Computational notebook: a nanobody against bacterial arsenate reductase

Target, arsenate reductase from Bacteria: MTLYGLPTCSLCAAALKAFAAADIAVTFRDIRADPLTAEEWAPLIHEFGSTLIDRKSPAYRSLSAFLRESDTDAQLLANPVLMARPVITDGTRFTLGWDAPQQAAWGL
Starting nanobody, numbered like the target sequentially along its chain: EVQLVESGGGLVQAGGSLRLSCVASGIGASVNFMAWYRQPPGNERDWVATIIDDATNYADSVKGRFTVSRDNAKNTLYLQMNSLEPEDTATYYCWDFNNAIWGQGTLVTVSS

Modelled complex:
């Protein structure tokens, strides 16, 4: 099971602590310091589409006109911090965010 | 408040070894949810390793050469670095997920 996020993201840290408290093993993937390949992005983009982009973020507001009109994959390859966080998956189930429904999806 | 202090950095020849320490101090300090990062000169901070309870993960570039461990009695996180290469030259930082803090860093220089 993998959590995609940033070490400085408070929801990512909350999720990691919740999984640890439940004795559920999870791998943390830092999407900026250990960037994803196009192949690794593909299943996340397939699942979430354009909702994977955090359009309210400072990173989104700073996009060039060219990148703003680009597809989701081009945007994430250029700037992975655009990804809404956390994204959690075991290869079959995928969740985005850390509200009560996402927590319940993982048995928390 | 929790503080992290790294130590053990220095100058080492290629092929050599170093062990870094990260001591956590203060009320609520622990080393259960930690990571090692490094920042090469003039570059962004790269991920090296993560330890979350008993689960460890390593960057591909350091697998088989670096080992993370901890001593809970001393609130100390370790990074054992073997078979060092010039590309390992960086300032090494520990990160505490629980308290959302970085250490001050310790410089490792690997000469050819």
């Amino acid at each position: 099971m993998t959590l995609y996020g940033l070490p400085t993201c408070s929801l990512c840290a909350a999720a990691l602590k919740a999984f640890a408290a439940a004795d559920i093993a999870v791998t943390f993937r830092d999407i900026r310091a250990d960037p994803l390949t196009a192949e690794e992005w593909a299943p996340l983009i397939h699942e979430f589409g354009s909702t994977l982009i955090d359009r309210k973020s400072p990173a989104y507001r700073s996009l060039s006109a060219f990148l703003r009109e680009s597809d989701t994959d081009a945007q994430l390859l250029a700037n992975p911090v655009l990804m809404a966080r956390p994204v959690i998956t075991d290869g079959t189930r995928f969740t985005l965010g850390w509200d009560a429904p996402q927590q319940a999806a993982w048995g928390l | 408040e929790v503080q992290l202090v790294e130590s053990g950095g220095g100058l080492v020849q290629a092929g050599g070894s170093l062990r870094l320490s990260c001591v956590a101090s203060g009320i609520g300090a622990s080393v259960n949810f930690m990571a090692w990062y490094r920042q090469p000169p003039g570059n962004e901070r790269d991920w090296v390793a993560t330890i979350i309870d008993d689960a460890t993960n390593y960057a591909d570039s350091v697998k088989g050469r670096f080992t993370v461990s901890r001593d809970n009695a001393k609130n100390t996180l370790y990074l054992q670095m073997n078979s060092l290469e010039p590309e390992d030259t960086a300032t090494y930082y520990c990160w505490d997920f629980n308290n959302a803090i970085w250490g001050q860093g310790t410089l490792v220089t690997v000469s050819s």
All the effects on binding described here were calculated by computer; none was measured at the bench.

Round 1. The swap V31L, in CDR1 of the binder, was predicted to diminish binding greatly against the starting design, so the start stayed on as the incumbent. V31 had no lasting contact with the target, and with L31 the modelling gave no trustworthy arrangement of the two proteins. The change only enlarges one greasy side chain into another, and the contacts do not explain why it should cost so much.

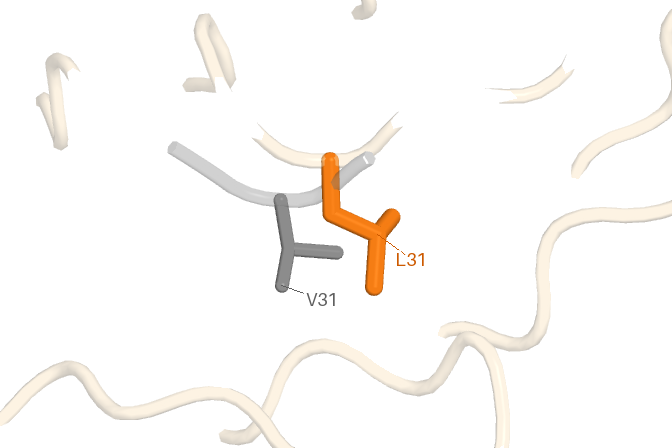
V31L in close-up, with the old side chain in gray and the new one in orange; the target, blue in these views, has no residue close enough to be drawn. Dashes in these pictures mark polar contacts in a single prediction; the discussion ignores those that don't recur across predictions.

Round 2. The swap N98D, in CDR3, was predicted to boost binding by a wide margin, and it became the incumbent. N98 had only grazed the target's K17, a helix residue. D98 lay firmly against K17 and formed a salt bridge with it. Elsewhere, the binder's I52 lost its contact with the target's L16, which evidently did not cancel the gain. The likely reason is charge: aspartate is negative and lysine positive, whereas asparagine is neutral.

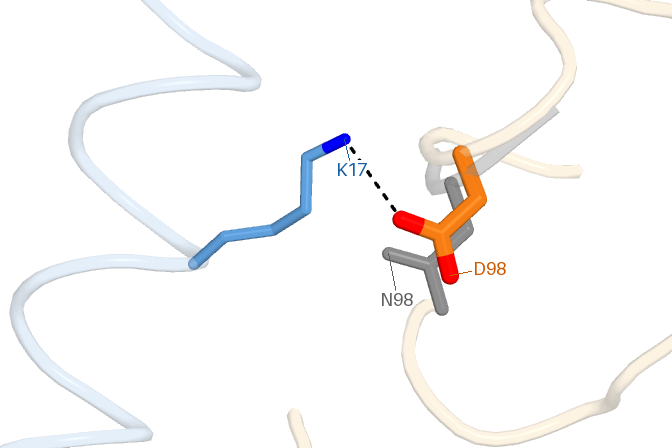
N98D in close-up, with the target's K17.

Round 3. The swap F97I, also in CDR3, was predicted to diminish binding severely, and the incumbent was kept. F97 rested against three nonpolar target residues: P7 in a loop, L16 in a helix and F28 in a strand. With I97, no dependable placement of the binder emerged. Isoleucine is just as greasy but has no aromatic ring, so the ring itself probably matters in this spot.

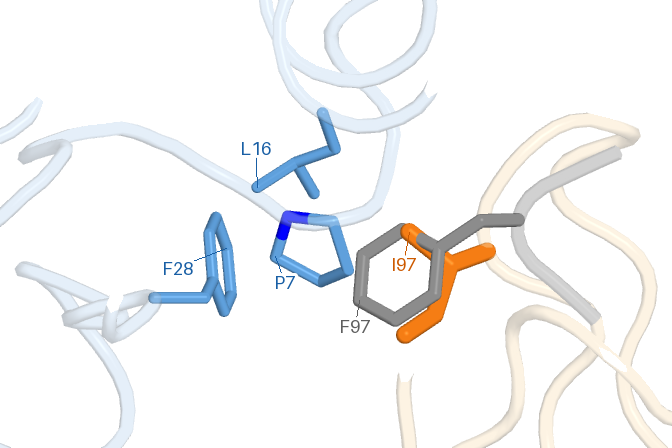
F97I in close-up, the variant laid onto the earlier design's pose, with the target's P7, L16 and F28.

Round 4. The swap A100V, near the end of CDR3, was expected to diminish binding by a large amount, so it was not carried forward. Neither A100 nor V100 had a steady contact with the target. The interface therefore offers no direct reason for the loss. Valine is bulkier than alanine, and it may have disturbed the loop from within, but nothing in the contacts confirms that.

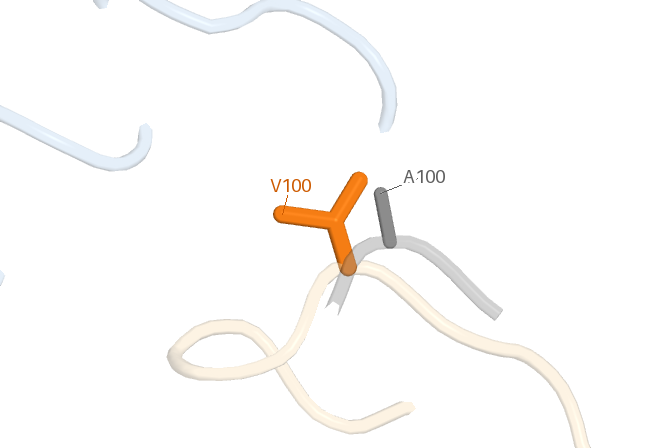
A100V in close-up, with no target residue near enough to be drawn.

Round 5. The swap W95Y, at the start of CDR3, was predicted to diminish binding heavily, leaving the incumbent in place. The side chain of W95 made a hydrogen bond to the backbone of the target's P7 and covered both P7 and its loop neighbor T8. With Y95, the model could not settle on a reliable complex. Tyrosine is aromatic and can form hydrogen bonds too, but it is smaller, so it may cover this loop less well.

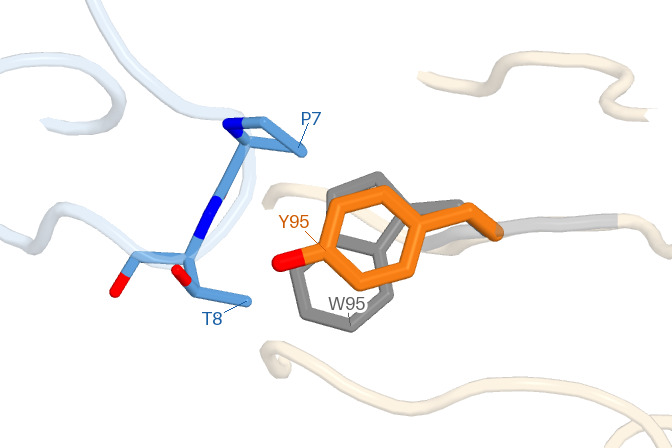
W95Y in close-up, the variant laid onto the earlier design's pose, with the target's P7 and T8.

Round 6. The swap F97G returned to the position of round 3 and was predicted to diminish binding greatly; the incumbent did not change. F97 still sat against the target's P7, L16 and F28. G97 gave no believable bound arrangement. Glycine has no side chain at all, so it would be expected to leave those three nonpolar residues without a partner.

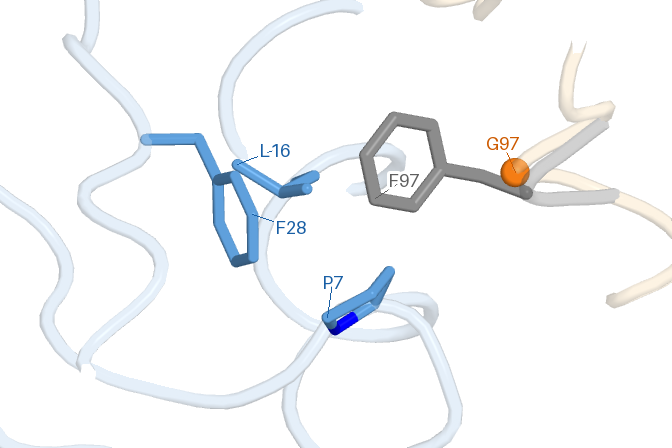
F97G in close-up, the variant laid onto the earlier design's pose, with the target's P7, L16 and F28.

Round 7. The swap F97Y was likewise predicted to diminish binding strongly, and it was set aside. Tyrosine keeps the aromatic ring of F97 and adds one hydroxyl group. Even so, the contacts with the target's P7, L16 and F28 gave way to a complex the prediction could not pin down. A plausible reason is polarity, since the added hydroxyl would have to sit among nonpolar neighbors.

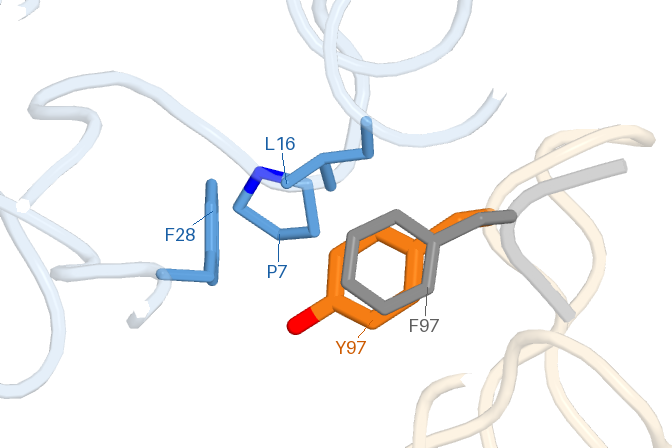
F97Y in close-up, the variant laid onto the earlier design's pose, with the target's P7, L16 and F28.

Round 8. The swap D98Y replaced the residue gained in round 2 and was predicted to diminish binding by a large margin, so D98 stayed. D98 had been lying against the target's K17 and holding it in a salt bridge. With Y98, no well-defined complex was found. Tyrosine is normally uncharged and cannot form that salt bridge, which probably accounts for at least part of the loss.

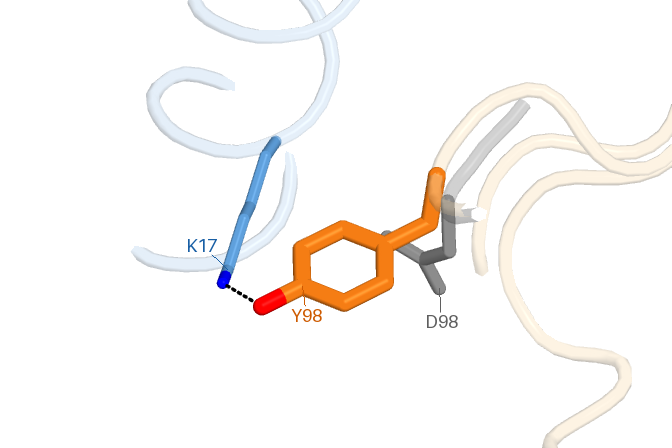
D98Y in close-up, with the target's K17.

Round 9. The swap N57L, in CDR2, was predicted to diminish binding markedly, far below the incumbent, which was retained. N57 touched the target's T27, a polar strand residue. With L57, the predicted complex lost its definition. Leucine is greasy and cannot form hydrogen bonds through its side chain, so it may be a poorer neighbor for threonine, although N57 itself had shown no hydrogen bond there.

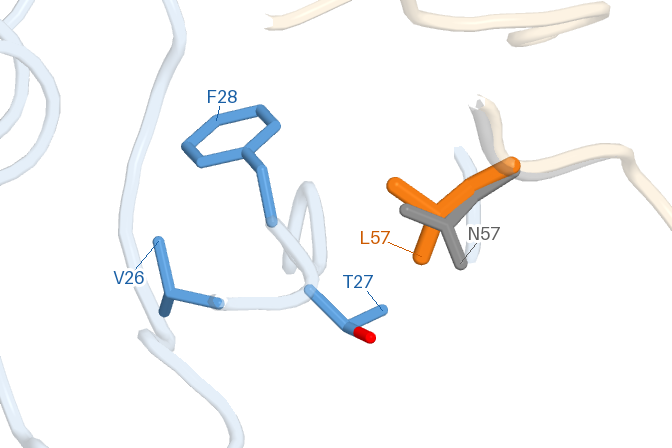
N57L in close-up, the variant laid onto the earlier design's pose, with the target's V26, T27 and F28.

Round 10. The swap F97W was predicted to diminish binding greatly, and F97 remained in the incumbent. The starting contacts were again the target's P7, L16 and F28, and W97 again led to no trustworthy complex. Tryptophan is aromatic and largely nonpolar, like phenylalanine, but it is larger. The space between these three residues may be too small for it.

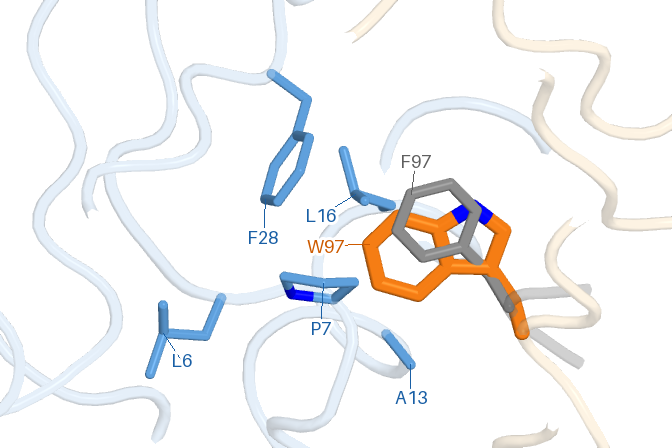
F97W in close-up, with the target's L6, P7, A13, L16 and F28.

Round 11. The swap F33I, in CDR1, was predicted to boost binding clearly, though not as dramatically as N98D had, and it became the new incumbent. F33 had rested on the target's K17 and A20, both in a helix. I33 kept K17 and met L16 instead of A20. Two other changes came with it: the binder's E44 formed a salt bridge with the target's R32, and the binder's D53 came near the target's D23, where two negative charges should repel. The gain may reflect the greasy match between isoleucine and L16.

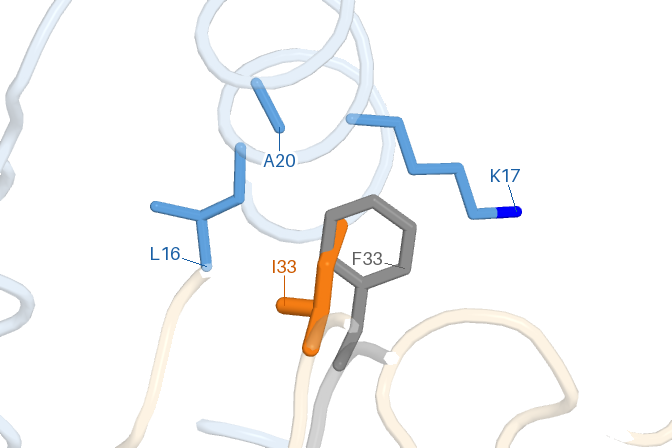
F33I in close-up, with the target's L16, K17 and A20.

Round 12. The swap D98S was predicted to diminish binding severely against this newer incumbent, and it was dropped. In the incumbent, D98 lay against the target's K17 and its backbone made a hydrogen bond to that lysine. S98 had no steady contact with the target, and the salt bridge between the binder's E44 and the target's R32 disappeared as well. Serine is small and uncharged, so it probably offers K17 much less than aspartate does.

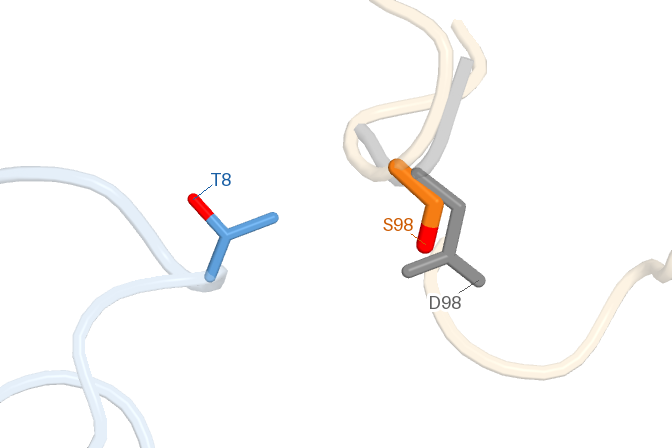
D98S in close-up, the old binder laid onto the new pose, with the target's T8.

Round 13. The swap D98L was predicted to diminish binding, by a clear but not extreme amount, and the incumbent held. L98 still lay against the target's K17, but the backbone hydrogen bond to K17 was gone, and the binder's I33 had lost its own contact with that lysine. Leucine can touch the lysine yet brings no negative charge to it, which may be why contact alone did not suffice.

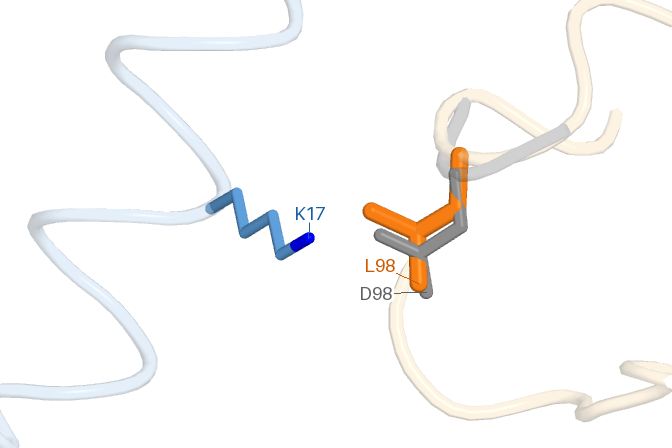
D98L in close-up, with the target's K17.

Round 14. The swap V31L, the same as in round 1 but now alongside D98 and I33, was predicted to boost binding clearly, and it was carried forward as the incumbent. Neither V31 nor L31 touched the target steadily, and the salt bridge between the binder's E44 and the target's R32 was lost. The contacts therefore do not explain the gain. They also do not show whether D98, I33 or both turned a harmful swap into a helpful one.

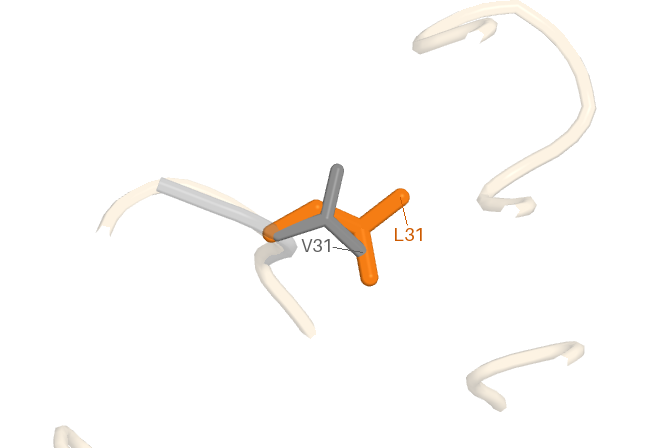
V31L in close-up, with no target residue near enough to be drawn.

Round 15. The swap W95S was predicted to diminish binding drastically, so the incumbent kept its tryptophan. W95 was still covering the target's P7 and T8, with its side chain hydrogen-bonded to the backbone of P7. S95 left the model without a dependable complex. Serine can form hydrogen bonds, but it is far too small to cover the surface that tryptophan does, and that is the probable cause.

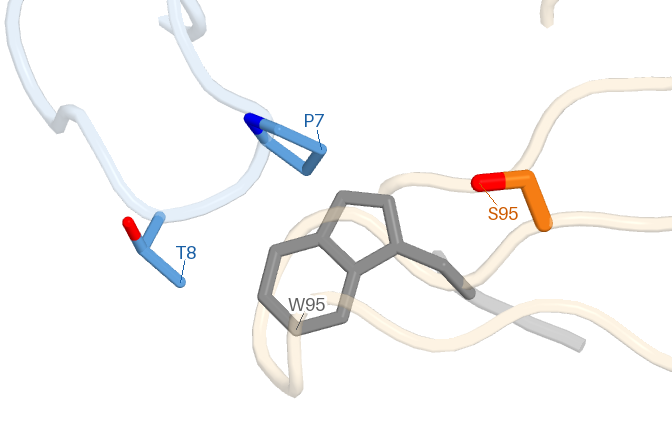
W95S in close-up, with the target's P7 and T8.

Round 16. The swap I33L was predicted to diminish binding to a clear degree, and I33 was retained. Both side chains met the same target residues, L16 and K17. The one recorded difference lay elsewhere, where the binder's I52 lost its contact with the target's V26. Isoleucine and leucine are equally greasy and equal in size, differing only in where they branch, so shape may matter here, but the contacts at position 33 do not settle it.

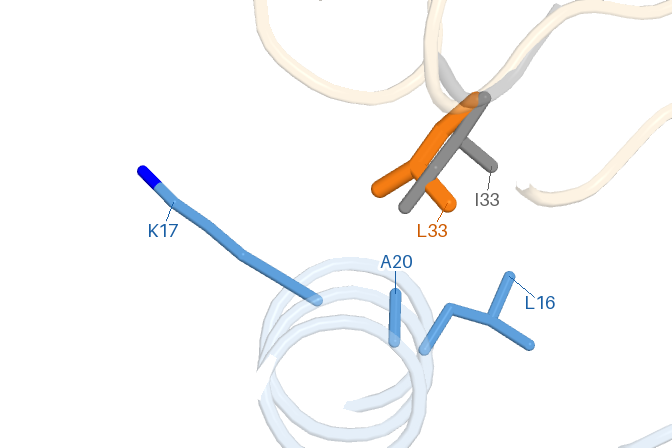
I33L in close-up, with the target's L16, K17 and A20.

Round 17. The swap D98S, tried again now that L31 was present, was predicted to diminish binding, this time by a plain rather than a large amount, and the incumbent stood. D98 had lain against the target's K17 with a backbone hydrogen bond to it; S98 only brushed the lysine. As before, the loss of aspartate's negative charge and bulk is the likeliest reason.

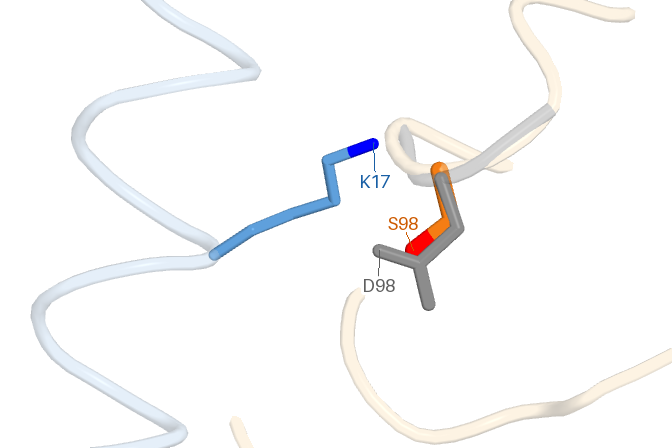
D98S in close-up, with the target's K17.

The best design overall was the one adopted in round 14, which carries N98D, F33I and V31L. It was predicted to bind far more strongly than the starting nanobody.

Best design: EVQLVESGGGLVQAGGSLRLSCVASGIGASLNIMAWYRQPPGNERDWVATIIDDATNYADSVKGRFTVSRDNAKNTLYLQMNSLEPEDTATYYCWDFDNAIWGQGTLVTVSS

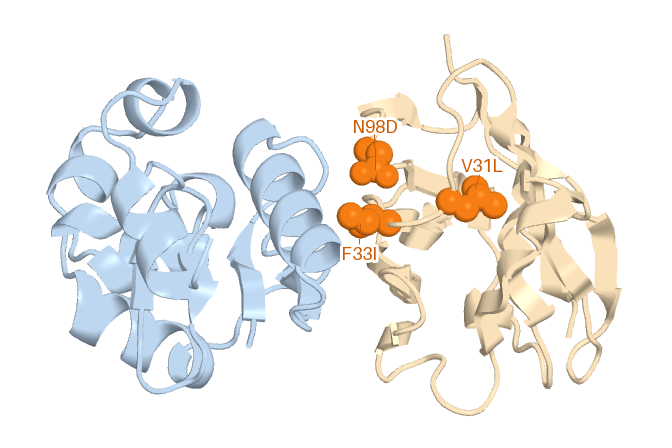
The whole final complex, with the target in pale blue, the binder in pale orange, and the side chains that differ from the start shown as orange spheres.

What this target wants from a binder, as far as the predictions go, is mostly decided in CDR3. They favor phenylalanine at 97, set against the target's P7, L16 and F28; isoleucine, glycine, tyrosine and tryptophan all fell far short. They favor tryptophan at 95, broad enough to cover P7 and T8 and able to hydrogen-bond to the backbone of P7; tyrosine and serine did not replace it.

Next to the target's K17, position 98 favors a negatively charged aspartate. Asparagine, serine, leucine and tyrosine all did worse, so neutral side chains are best avoided there, even ones that still touch the lysine. At 33, facing L16 and K17, isoleucine was preferred to both phenylalanine and leucine. At 57, near T27, asparagine was preferred to leucine, the only alternative tried.

Two positions matter without touching the target. Valine at 100 was costly. Leucine at 31 hurt in the starting design and helped after N98D and F33I, so a swap that fails in one background may merit another try in a later one.

The binder's Y37, W47 and I52 also meet the target, at P7, D30 and A33, at A33 and D34, and at V26 respectively, but they were never varied, so their importance is untested. The binder's D53 lies near the target's D23, a pairing of like charges that would generally be better avoided.